An arginine on a loop of ribonuclease VapC, from Coriobacteriaceae, stands out at this site: the starting antibody Fv meets it through packing, a salt bridge and a hydrogen bond. All structures and binding effects described here are computed, not measured.

Target: MGNAPSLLLDTNVWVDLYDGNRPLHLRAQALLTRAIERDAAIFYAVPTLKDLYYLLSRSLKHRARAEHESLRKEDAVSAESIAWACVENMQDIAAPVAVDLSDVWLAGTYRELHRDFEDNLVAAAATRCGADILVTNDEQFLRHCPVRAMDVADTLAYLGLSAYR

Starting antibody: VH: QVQLVQSGAEVKKPGASVKVSCKAFGYIFTDYVIHWVRQAPGQGLEWVGWILTDFPITRYAQKFQGRVTMTRDTSISTAYMELSRLRSDDTAVYYCARILNPDIGGFASWGQGTMVTVSS VL: DIQMTQSPSSVSASVGDRVTIACQASQYIFNELNWYQQRPGKAPQLLIYKASNLQSGVPSRFSGSGSGTDFTLTINSLQPEDFATYYCQQNSNMHSTFGGGTKLEIK

Backbone model:
């Protein structure tokens, strides 16, 4: 009977989900759980996979260097293996949005409102898939987003407005 | 039928605190956000904030940040709004509200209101 | 916070008149604008949601229009029960704000 909203998650929300040491990790988990419970579609822009891999592997390698005073070979292999697993899991739980040159052009049209190219590419992806909400914790993106955007806390509250009750 | 029943009127002195309750009936309390809205005598509606009922997350209007605390007790399907360091311009009727249906998105269900009077 | 500017603040009209109330948002709110009617001593009642959709049980003489920043509530052929205060509200970002209200009085 009800129409669950569709969400496109920004890169930093995905990183929060997969990195348990980030301050917003638990909120990202709550969002995913609530979205699944409400049967809300979850999207990502395909380039976000590359960003997730890079950011997670970098974070894990940085932590290993701080812990061991150097980056050991087994630490690097482990970080990369974990990043691969997260990328695979993300593909299992969410739907991709293809990005091509038309999305780059659309991102360019957003430049007067918001100067960040990567954010605008994510906004273009949200436009392409017709997402109801682009989810980001970035305050600048929230203020200057060409599509309807919410942070994770507001999205959790919004999903409590779901037709599924 | 959705129903929100609020605690009774309160009279407070400046500097005190007040805690208003809102008990929910006719639906699954943890499925919906509770909003709080106030109205000073002869004035318009002013949004105070919301509380998520299944996870302890709140959002407050900037004007109330630092003075308002929203809580809930899921075992009795009740939300609370506490306003501290009261002053005379906090005199208002305080309402709790929720949406009826996500497709609607407006506040279709309201409590009866709780008058809070702040006077010396 | 998104500011909602509502005009006029009051209007006097007769039964049978057509009344239009305006609401302007300080920034783009898509179609996330609601209208409420409030009678004295009562909680507000939802009339219009998402700019133009009538809430169940609301008479068809009420209509809403607009998108983006400029919105309008129209009451065609006023009835005695329509003399009340009307509020617009945005909830586009879950940080809801209300307009200042429009008191509709009998002439």
């Amino acid at each position: 009977m009800g129409n669950a909203p569709s969400l496109l998650l920004d890169t930093n929300v995905w990183v929060d989900l997969y990195d348990g040491n980030r301050p917003l990790h638990l909120r990202a988990q709550a969002l995913l759980t609530r979205a699944i419970e409400r049967d809300a579609a979850i999207f990502y822009a395909v380039p976000t996979l590359k960003d997730l891999y890079y950011l997670l592997s970098r974070s894990l390698k940085h932590r290993a260097r701080a812990e061991h005073e150097s980056l050991r070979k087994e630490d690097a292999v482990s970080a990369e293996s974990i990043a691969w697993a997260c990328v695979e899991n993300m593909q299992d739980i969410a739907a991709p949005v293809a990005v091509d040159l038309s999305d780059v052009w659309l991102a360019g049209t957003y430049r007067e409102l918001h100067r960040d190219f990567e954010d605008n590419l994510v906004a273009a992806a949200a436009t392409r898939c017709g997402a109801d909400i682009l989810v980001t914790n970035d305050e600048q993106f929230l203020r200057h987003c060409p599509v309807r955007a919410m942070d994770v806390a507001d999205t959790l509250a919004y999903l409590g407005l779901s037709a599924y009750r | 039928q959705v129903q929100l029943v609020q605690s009774g009127a309160e009279v407070k002195k400046p500097g005190a605190s007040v805690k208003v309750s809102c008990k929910a009936f006719g639906y699954i309390f943890t499925d919906y956000v509770i909003h709080w809205v106030r109205q000073a005598p002869g004035q318009g509606l002013e949004w105070v904030g919301w509380i998520l009922t299944d996870f302890p997350i709140t959002r407050y209007a900037q004007k109330f940040q630092g003075r308002v605390t929203m809580t809930r007790d899921t075992s009795i399907s009740t939300a609370y709004m506490e306003l501290s360091r009261l002053r005379s311009d906090d005199t208002a009727v305080y309402y709790c509200a929720r949406i009826l249906n996500p497709d609607i998105g407006g506040f279709a269900s309201w409590g009866q209101g709780t008058m809070v009077t702040v006077s010396s | 916070d998104i500011q909602m500017t509502q005009s006029p603040s009051s209007v006097s009209a007769s039964v049978g008149d057509r009344v239009t109330i305006a609401c302007q948002a300080s920034q783009y709110i898509f179609n996330e604008l609601n209208w409420y009617q409030q009678r004295p001593g009562k909680a507000p009642q939802l009339l219009i949601y998402k700019a133009s959709n009538l809430q169940s049980g609301v008479p068809s003489r009420f209509s809403g229009s607009g998108s983006g920043t400029d919105f309008t509530l129209t009451i065609n052929s006023l009835q005695p029960e329509d003399f009340a205060t009307y509020y617009c509200q945005q909830n586009s970002n879950m940080h809801s704000t209300f307009g200042g209200g429009t008191k509709l009085e009998i002439k």

That arginine is target R148. Numbering is sequential along each chain and follows no antibody scheme. Each design is made from, and compared with, the best so far, called the reference.

## Design 1

Problem: What do heavy-chain D54G and light-chain F30L do?

Solution: They are predicted to be severely damaging. In the reference, heavy-chain D54 forms a salt bridge with target R34, and light-chain F30 rests against target V147 and R148. Glycine cannot pair charges, a plausible cause, but the new complex cannot be modelled reliably.

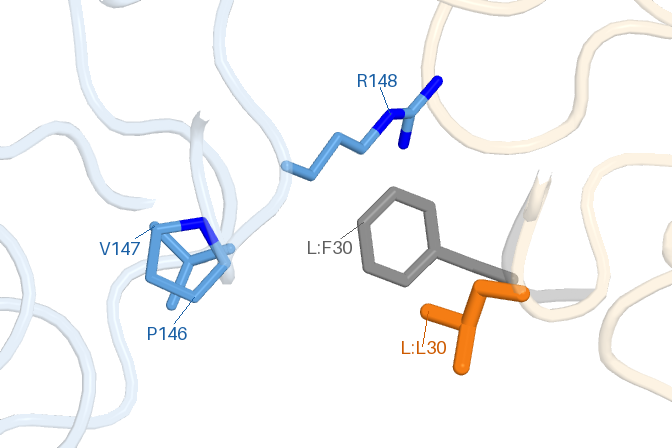
Light-chain F30L is overlaid on the reference pose near target V147 and R148, with the old side chain gray, the new one orange and target residues blue. In every panel, a dashed line is a polar contact in that particular model; the text goes by what most predictions agree on, which may be fewer bonds.

## Design 2

Problem: How do heavy-chain N101D and P102I fare with light-chain F30D and H95P?

Solution: Predicted binding is much weaker. No dependable pose emerges, so the cause is uncertain. Proline cannot reproduce the hydrogen bond from light-chain H95 to target D154, and it may also distort its loop.

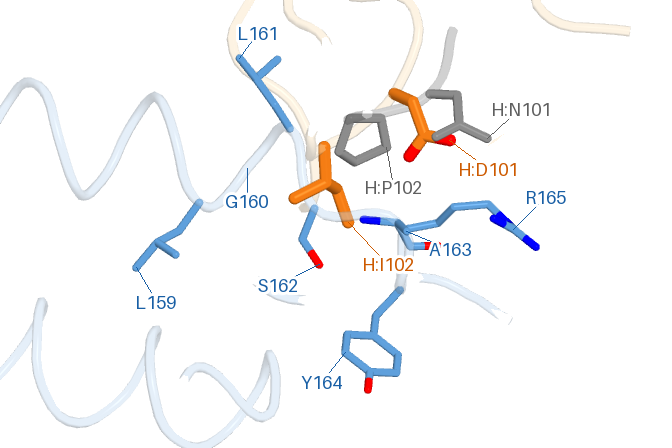
Heavy-chain P102I and N101D are overlaid on the reference pose beside target L161 and S162.

## Design 3

Problem: What follows from heavy-chain T30E, V33L and F55E?

Solution: The set is predicted to be damaging. In the reference, heavy-chain T30 grazes target R34, while heavy-chain V33 and F55 lie against target A157 and A30, respectively. Extra bulk or charge may suit these alanines poorly, though the new contacts are unresolved.

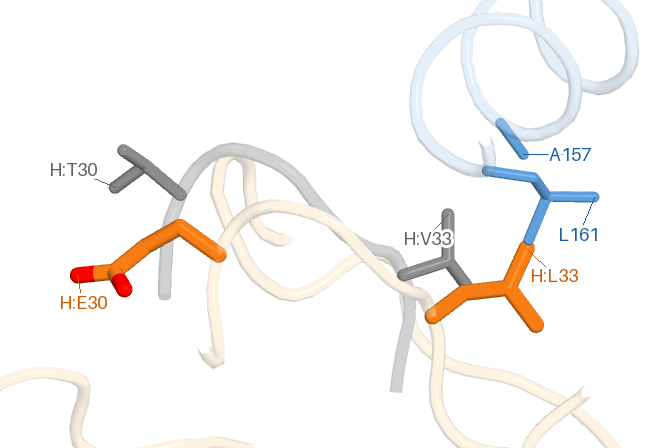
Heavy-chain V33L and T30E appear with target A157 and L161.

## Design 4

Problem: What happens with heavy-chain L52W and R59W?

Solution: Predicted binding is far weaker. Heavy-chain L52 originally contacts target L156, and heavy-chain R59 forms salt bridges with target D151 and D154. The tryptophans remove that charge and may crowd the helix, but there is no trustworthy pose to confirm this.

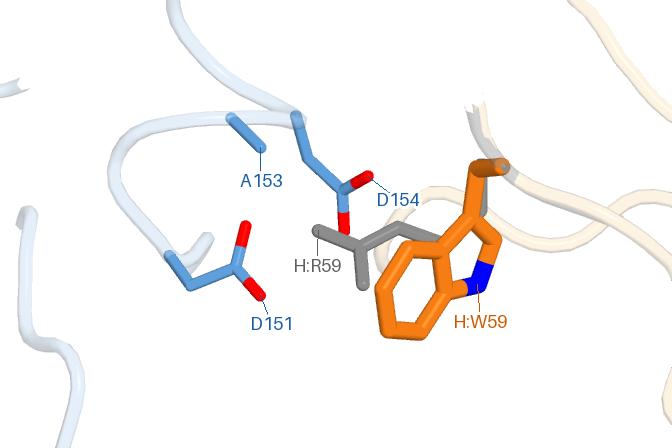
Heavy-chain R59W is superimposed on the reference pose near target D151, A153 and D154.

## Design 5

Problem: What comes of heavy-chain I57E, I99A and P102I with light-chain F30Q?

Solution: They are predicted to be tolerated, with binding about level, so the reference stays. Heavy-chain E57 keeps the packing against target R27 and A153 and adds a salt bridge to R27. Heavy-chain A99 loses target L161, while position 102 shifts from target L161 and S162 to R38 and Y158. Light-chain Q30 trades packing for a hydrogen bond to target R148. Gains and losses may cancel.

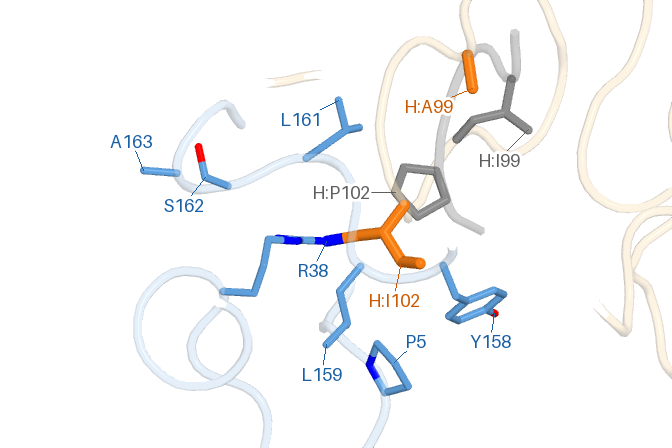
Heavy-chain P102I and I99A appear among target R38, Y158 and L161.

## Design 6

Problem: How about heavy-chain D54Q, R59H and N101H with light-chain F30Y?

Solution: This combination is predicted to be highly damaging. The antibody cannot be placed with confidence. Glutamine and a mostly neutral histidine probably forfeit the salt bridges to target R34, D151 and D154, although no replacement is tested alone.

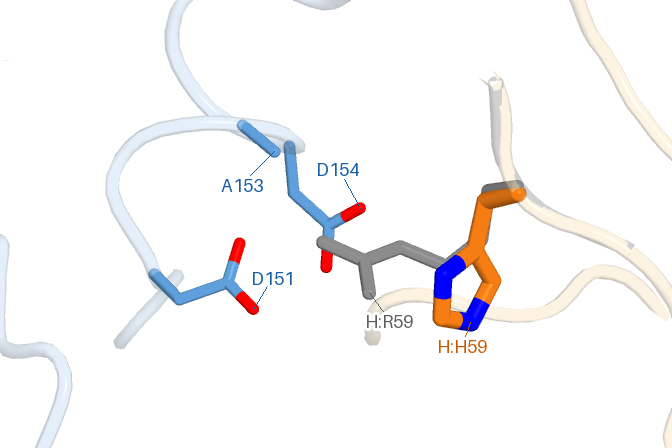
Heavy-chain R59H is laid onto the reference pose beside target D151 and D154.

## Design 7

Problem: What is the effect of light-chain F30Q and S92Y?

Solution: Predicted binding is stronger, and both replacements enter the reference. Light-chain Y92, in CDR-L3, keeps the backbone hydrogen bond to target R148 and adds packing against it, while light-chain Q30 only brushes that arginine. Aromatic rings suit arginine's flat guanidinium group, so tyrosine may take over the lost phenylalanine's role.

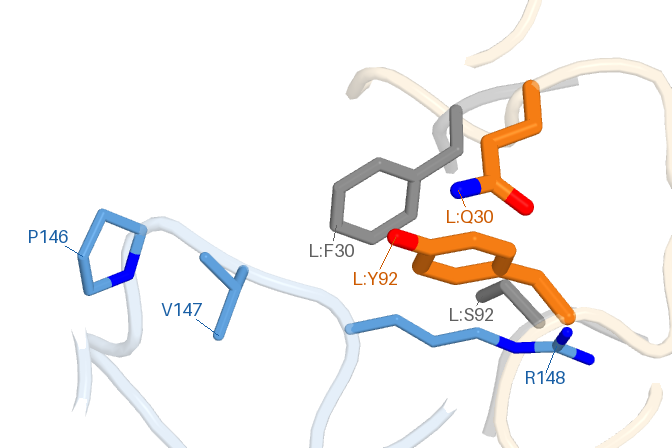
Light-chain S92Y and F30Q are shown with target P146, V147 and R148.

## Design 8

Problem: Where do heavy-chain D54W and light-chain M94R lead?

Solution: They lead to much weaker predicted binding. In the reference, light-chain M94 nestles among target M150, D154, A157 and Y158. Putting a charge in this largely nonpolar patch could be costly, as could losing the salt bridge to target R34. No reliable structure separates these explanations.

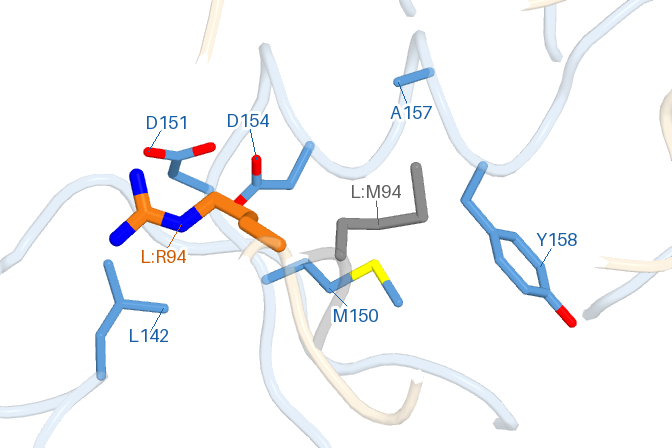
Light-chain M94R is overlaid on the reference pose among target M150, D154, A157 and Y158.

## Design 9

Problem: How do heavy-chain Y32A and P102I work with light-chain H95R?

Solution: The trio is predicted to be advantageous and is carried forward. Light-chain R95 forms salt bridges with target D151 and D154, where histidine offers a hydrogen bond to D154. Heavy-chain I102 extends proline's contact with target Y158 to P5 and L161, and neighbouring D103 gains a hydrogen bond to the backbone of target G2. Heavy-chain position 32 remains marginal. Charge pairing and broader hydrophobic contact may both contribute.

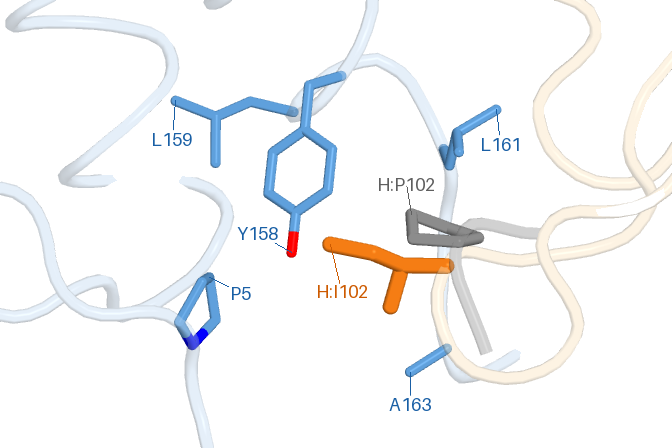
Heavy-chain P102I is shown with target P5, Y158 and L161.

## Design 10

Problem: What results from heavy-chain I57E and D103I with light-chain Y92D and N93R?

Solution: Predicted binding is weaker. Heavy-chain E57 and light-chain D92 gain salt bridges to target R27 and R148, respectively, and light-chain R93 bonds to the backbone of target L142. However, the tyrosine packing against target R148 and the hydrogen bond to target G2 disappear, which may outweigh those gains.

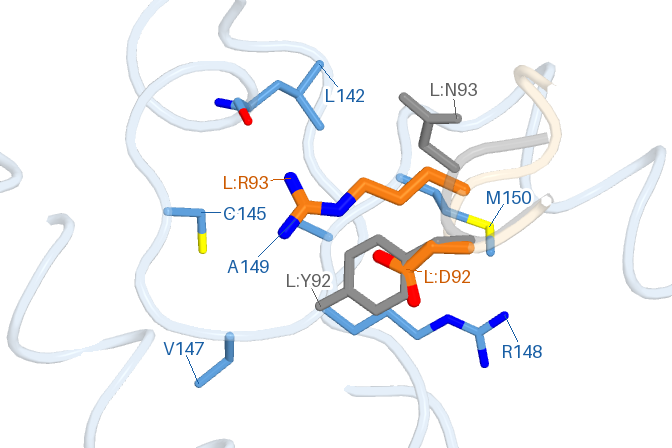
Light-chain Y92D and N93R appear near target L142, R148 and M150.

## Design 11

Problem: What do heavy-chain A32Y and F55Y do alongside light-chain R95S?

Solution: They are predicted to be damaging. Heavy-chain Y55 still meets target A30, and heavy-chain Y32 only skims the surface. The likeliest cost is light-chain S95, which is short, uncharged and loses the salt bridges to target D151 and D154.

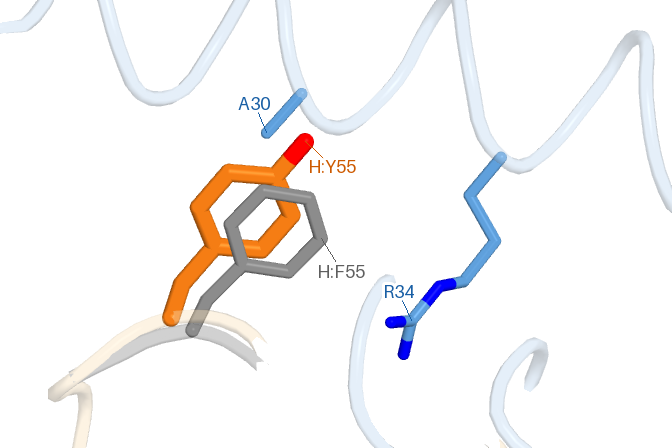
Heavy-chain F55Y is shown beside target A30 and R34.

## Design 12

Problem: How do heavy-chain A32Y, F55L, I57E and G105P fare?

Solution: Predicted binding is stronger, making this the reference. Heavy-chain Y32 now packs against and hydrogen-bonds to target S162, while position 55 moves from target A30 to L156. Heavy-chain E57 gives up target A153 but adds a salt bridge to R27, a natural partner for glutamate. Heavy-chain P105 makes no stable contact, though it might stiffen CDR-H3. The credit cannot be divided.

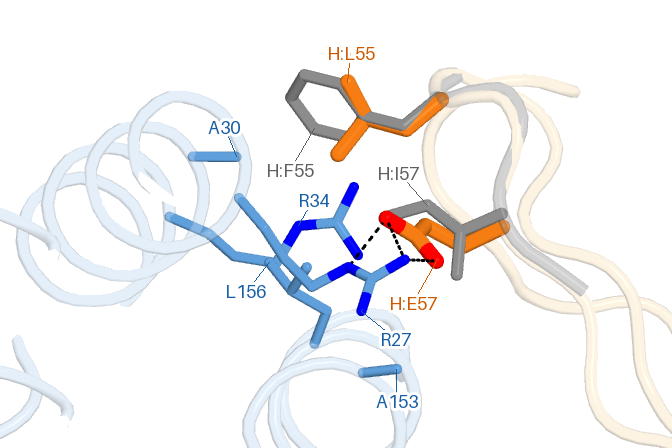
Heavy-chain I57E and F55L appear with target R27, A30, A153 and L156.

## Design 13

Problem: What happens with heavy-chain I99A and N101D plus light-chain N91S and N93T?

Solution: Predicted binding is essentially unchanged, and the reference stands. Heavy-chain A99 nearly loses target L161, and heavy-chain Y32 loses target S162. New hydrogen bonds may compensate, joining light-chain S91 to target R148, heavy-chain W50 to target D154, and heavy-chain I102 to target L161.

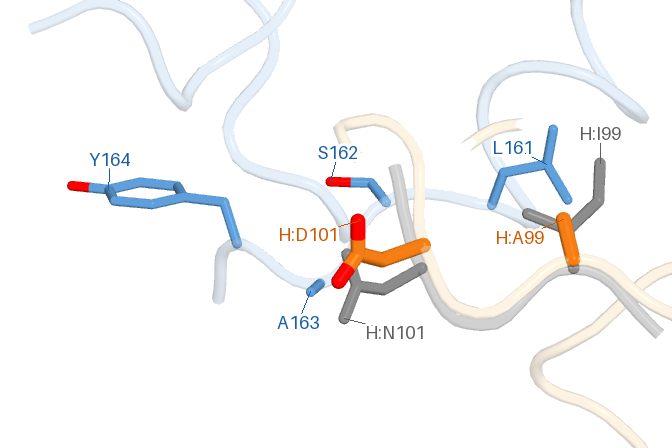
Heavy-chain N101D and I99A are shown near target L161 through Y164.

## Design 14

Problem: What comes of heavy-chain L100E and N101D?

Solution: The pair is predicted to be tolerated, without gain, and is not kept. Both acids only graze the target around L161, and the original side chains make little contact either, which may explain the indifference. Heavy-chain Y32 loses its hydrogen bond to target S162 at no evident cost.

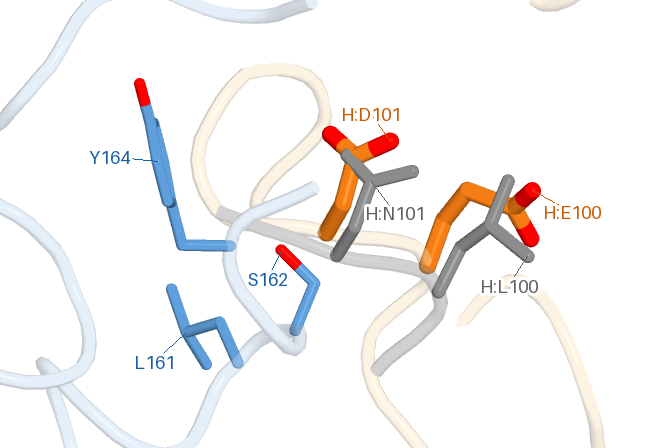
Heavy-chain N101D and L100E appear beside target L161, S162 and Y164.

## Design 15

Problem: What about heavy-chain P56G and N101D with light-chain N93T?

Solution: Predicted binding is weaker. None of these positions has substantial target contact before or after, so direct contacts explain little. Elsewhere, heavy-chain Y32 loses target S162 and heavy-chain E57 stops packing against target R27. Glycine may loosen CDR-H2.

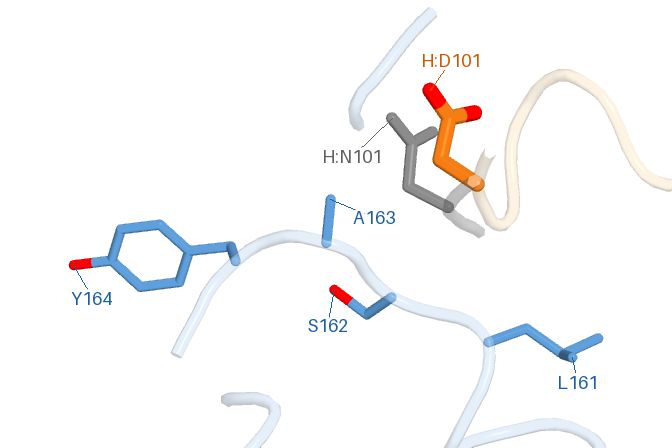
Heavy-chain N101D is shown with target L161 and A163.

## What this target wants

Design 12 is the overall best, with a confidently modelled interface and far stronger predicted binding than the start. It carries heavy-chain F55L, I57E, P102I and G105P with light-chain F30Q, S92Y and H95R.

Final antibody: VH: QVQLVQSGAEVKKPGASVKVSCKAFGYIFTDYVIHWVRQAPGQGLEWVGWILTDLPETRYAQKFQGRVTMTRDTSISTAYMELSRLRSDDTAVYYCARILNIDIPGFASWGQGTMVTVSS VL: DIQMTQSPSSVSASVGDRVTIACQASQYIQNELNWYQQRPGKAPQLLIYKASNLQSGVPSRFSGSGSGTDFTLTINSLQPEDFATYYCQQNYNMRSTFGGGTKLEIK

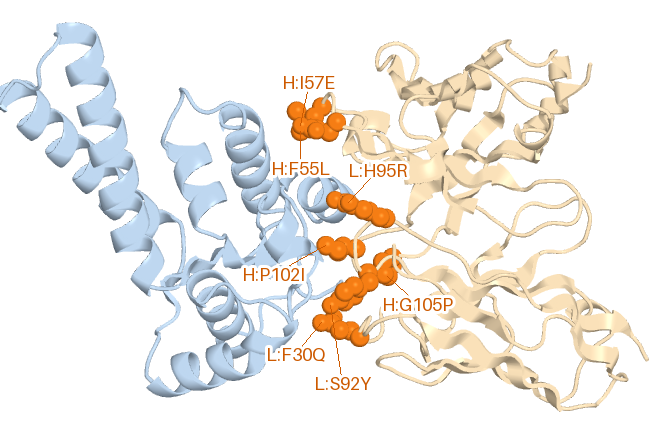
The final complex shows the target in pale blue and the antibody in pale orange, with side chains that differ from the start as orange spheres.

The predictions favor hydrophobic coverage of target A153 through L161, supplied by heavy-chain V33, W50, L52, L55 and I102 and light-chain M94. Around that patch they favor complementary charges: acids at heavy-chain 54 and 57 for target R34 and R27, and arginines at heavy-chain 59 and light-chain 95 for target D151 and D154. Target R148 appears best served by an acid and an aromatic ring together, light-chain E32 and Y92. Heavy-chain 99 through 101 look more permissive.

Because replacements come in groups, individual warnings are inferences. The predictions argue against removing the charges at heavy-chain 54 and 59 or light-chain 95, placing charge at heavy-chain 55 or light-chain 92 and 94, and exchanging heavy-chain P56 for glycine.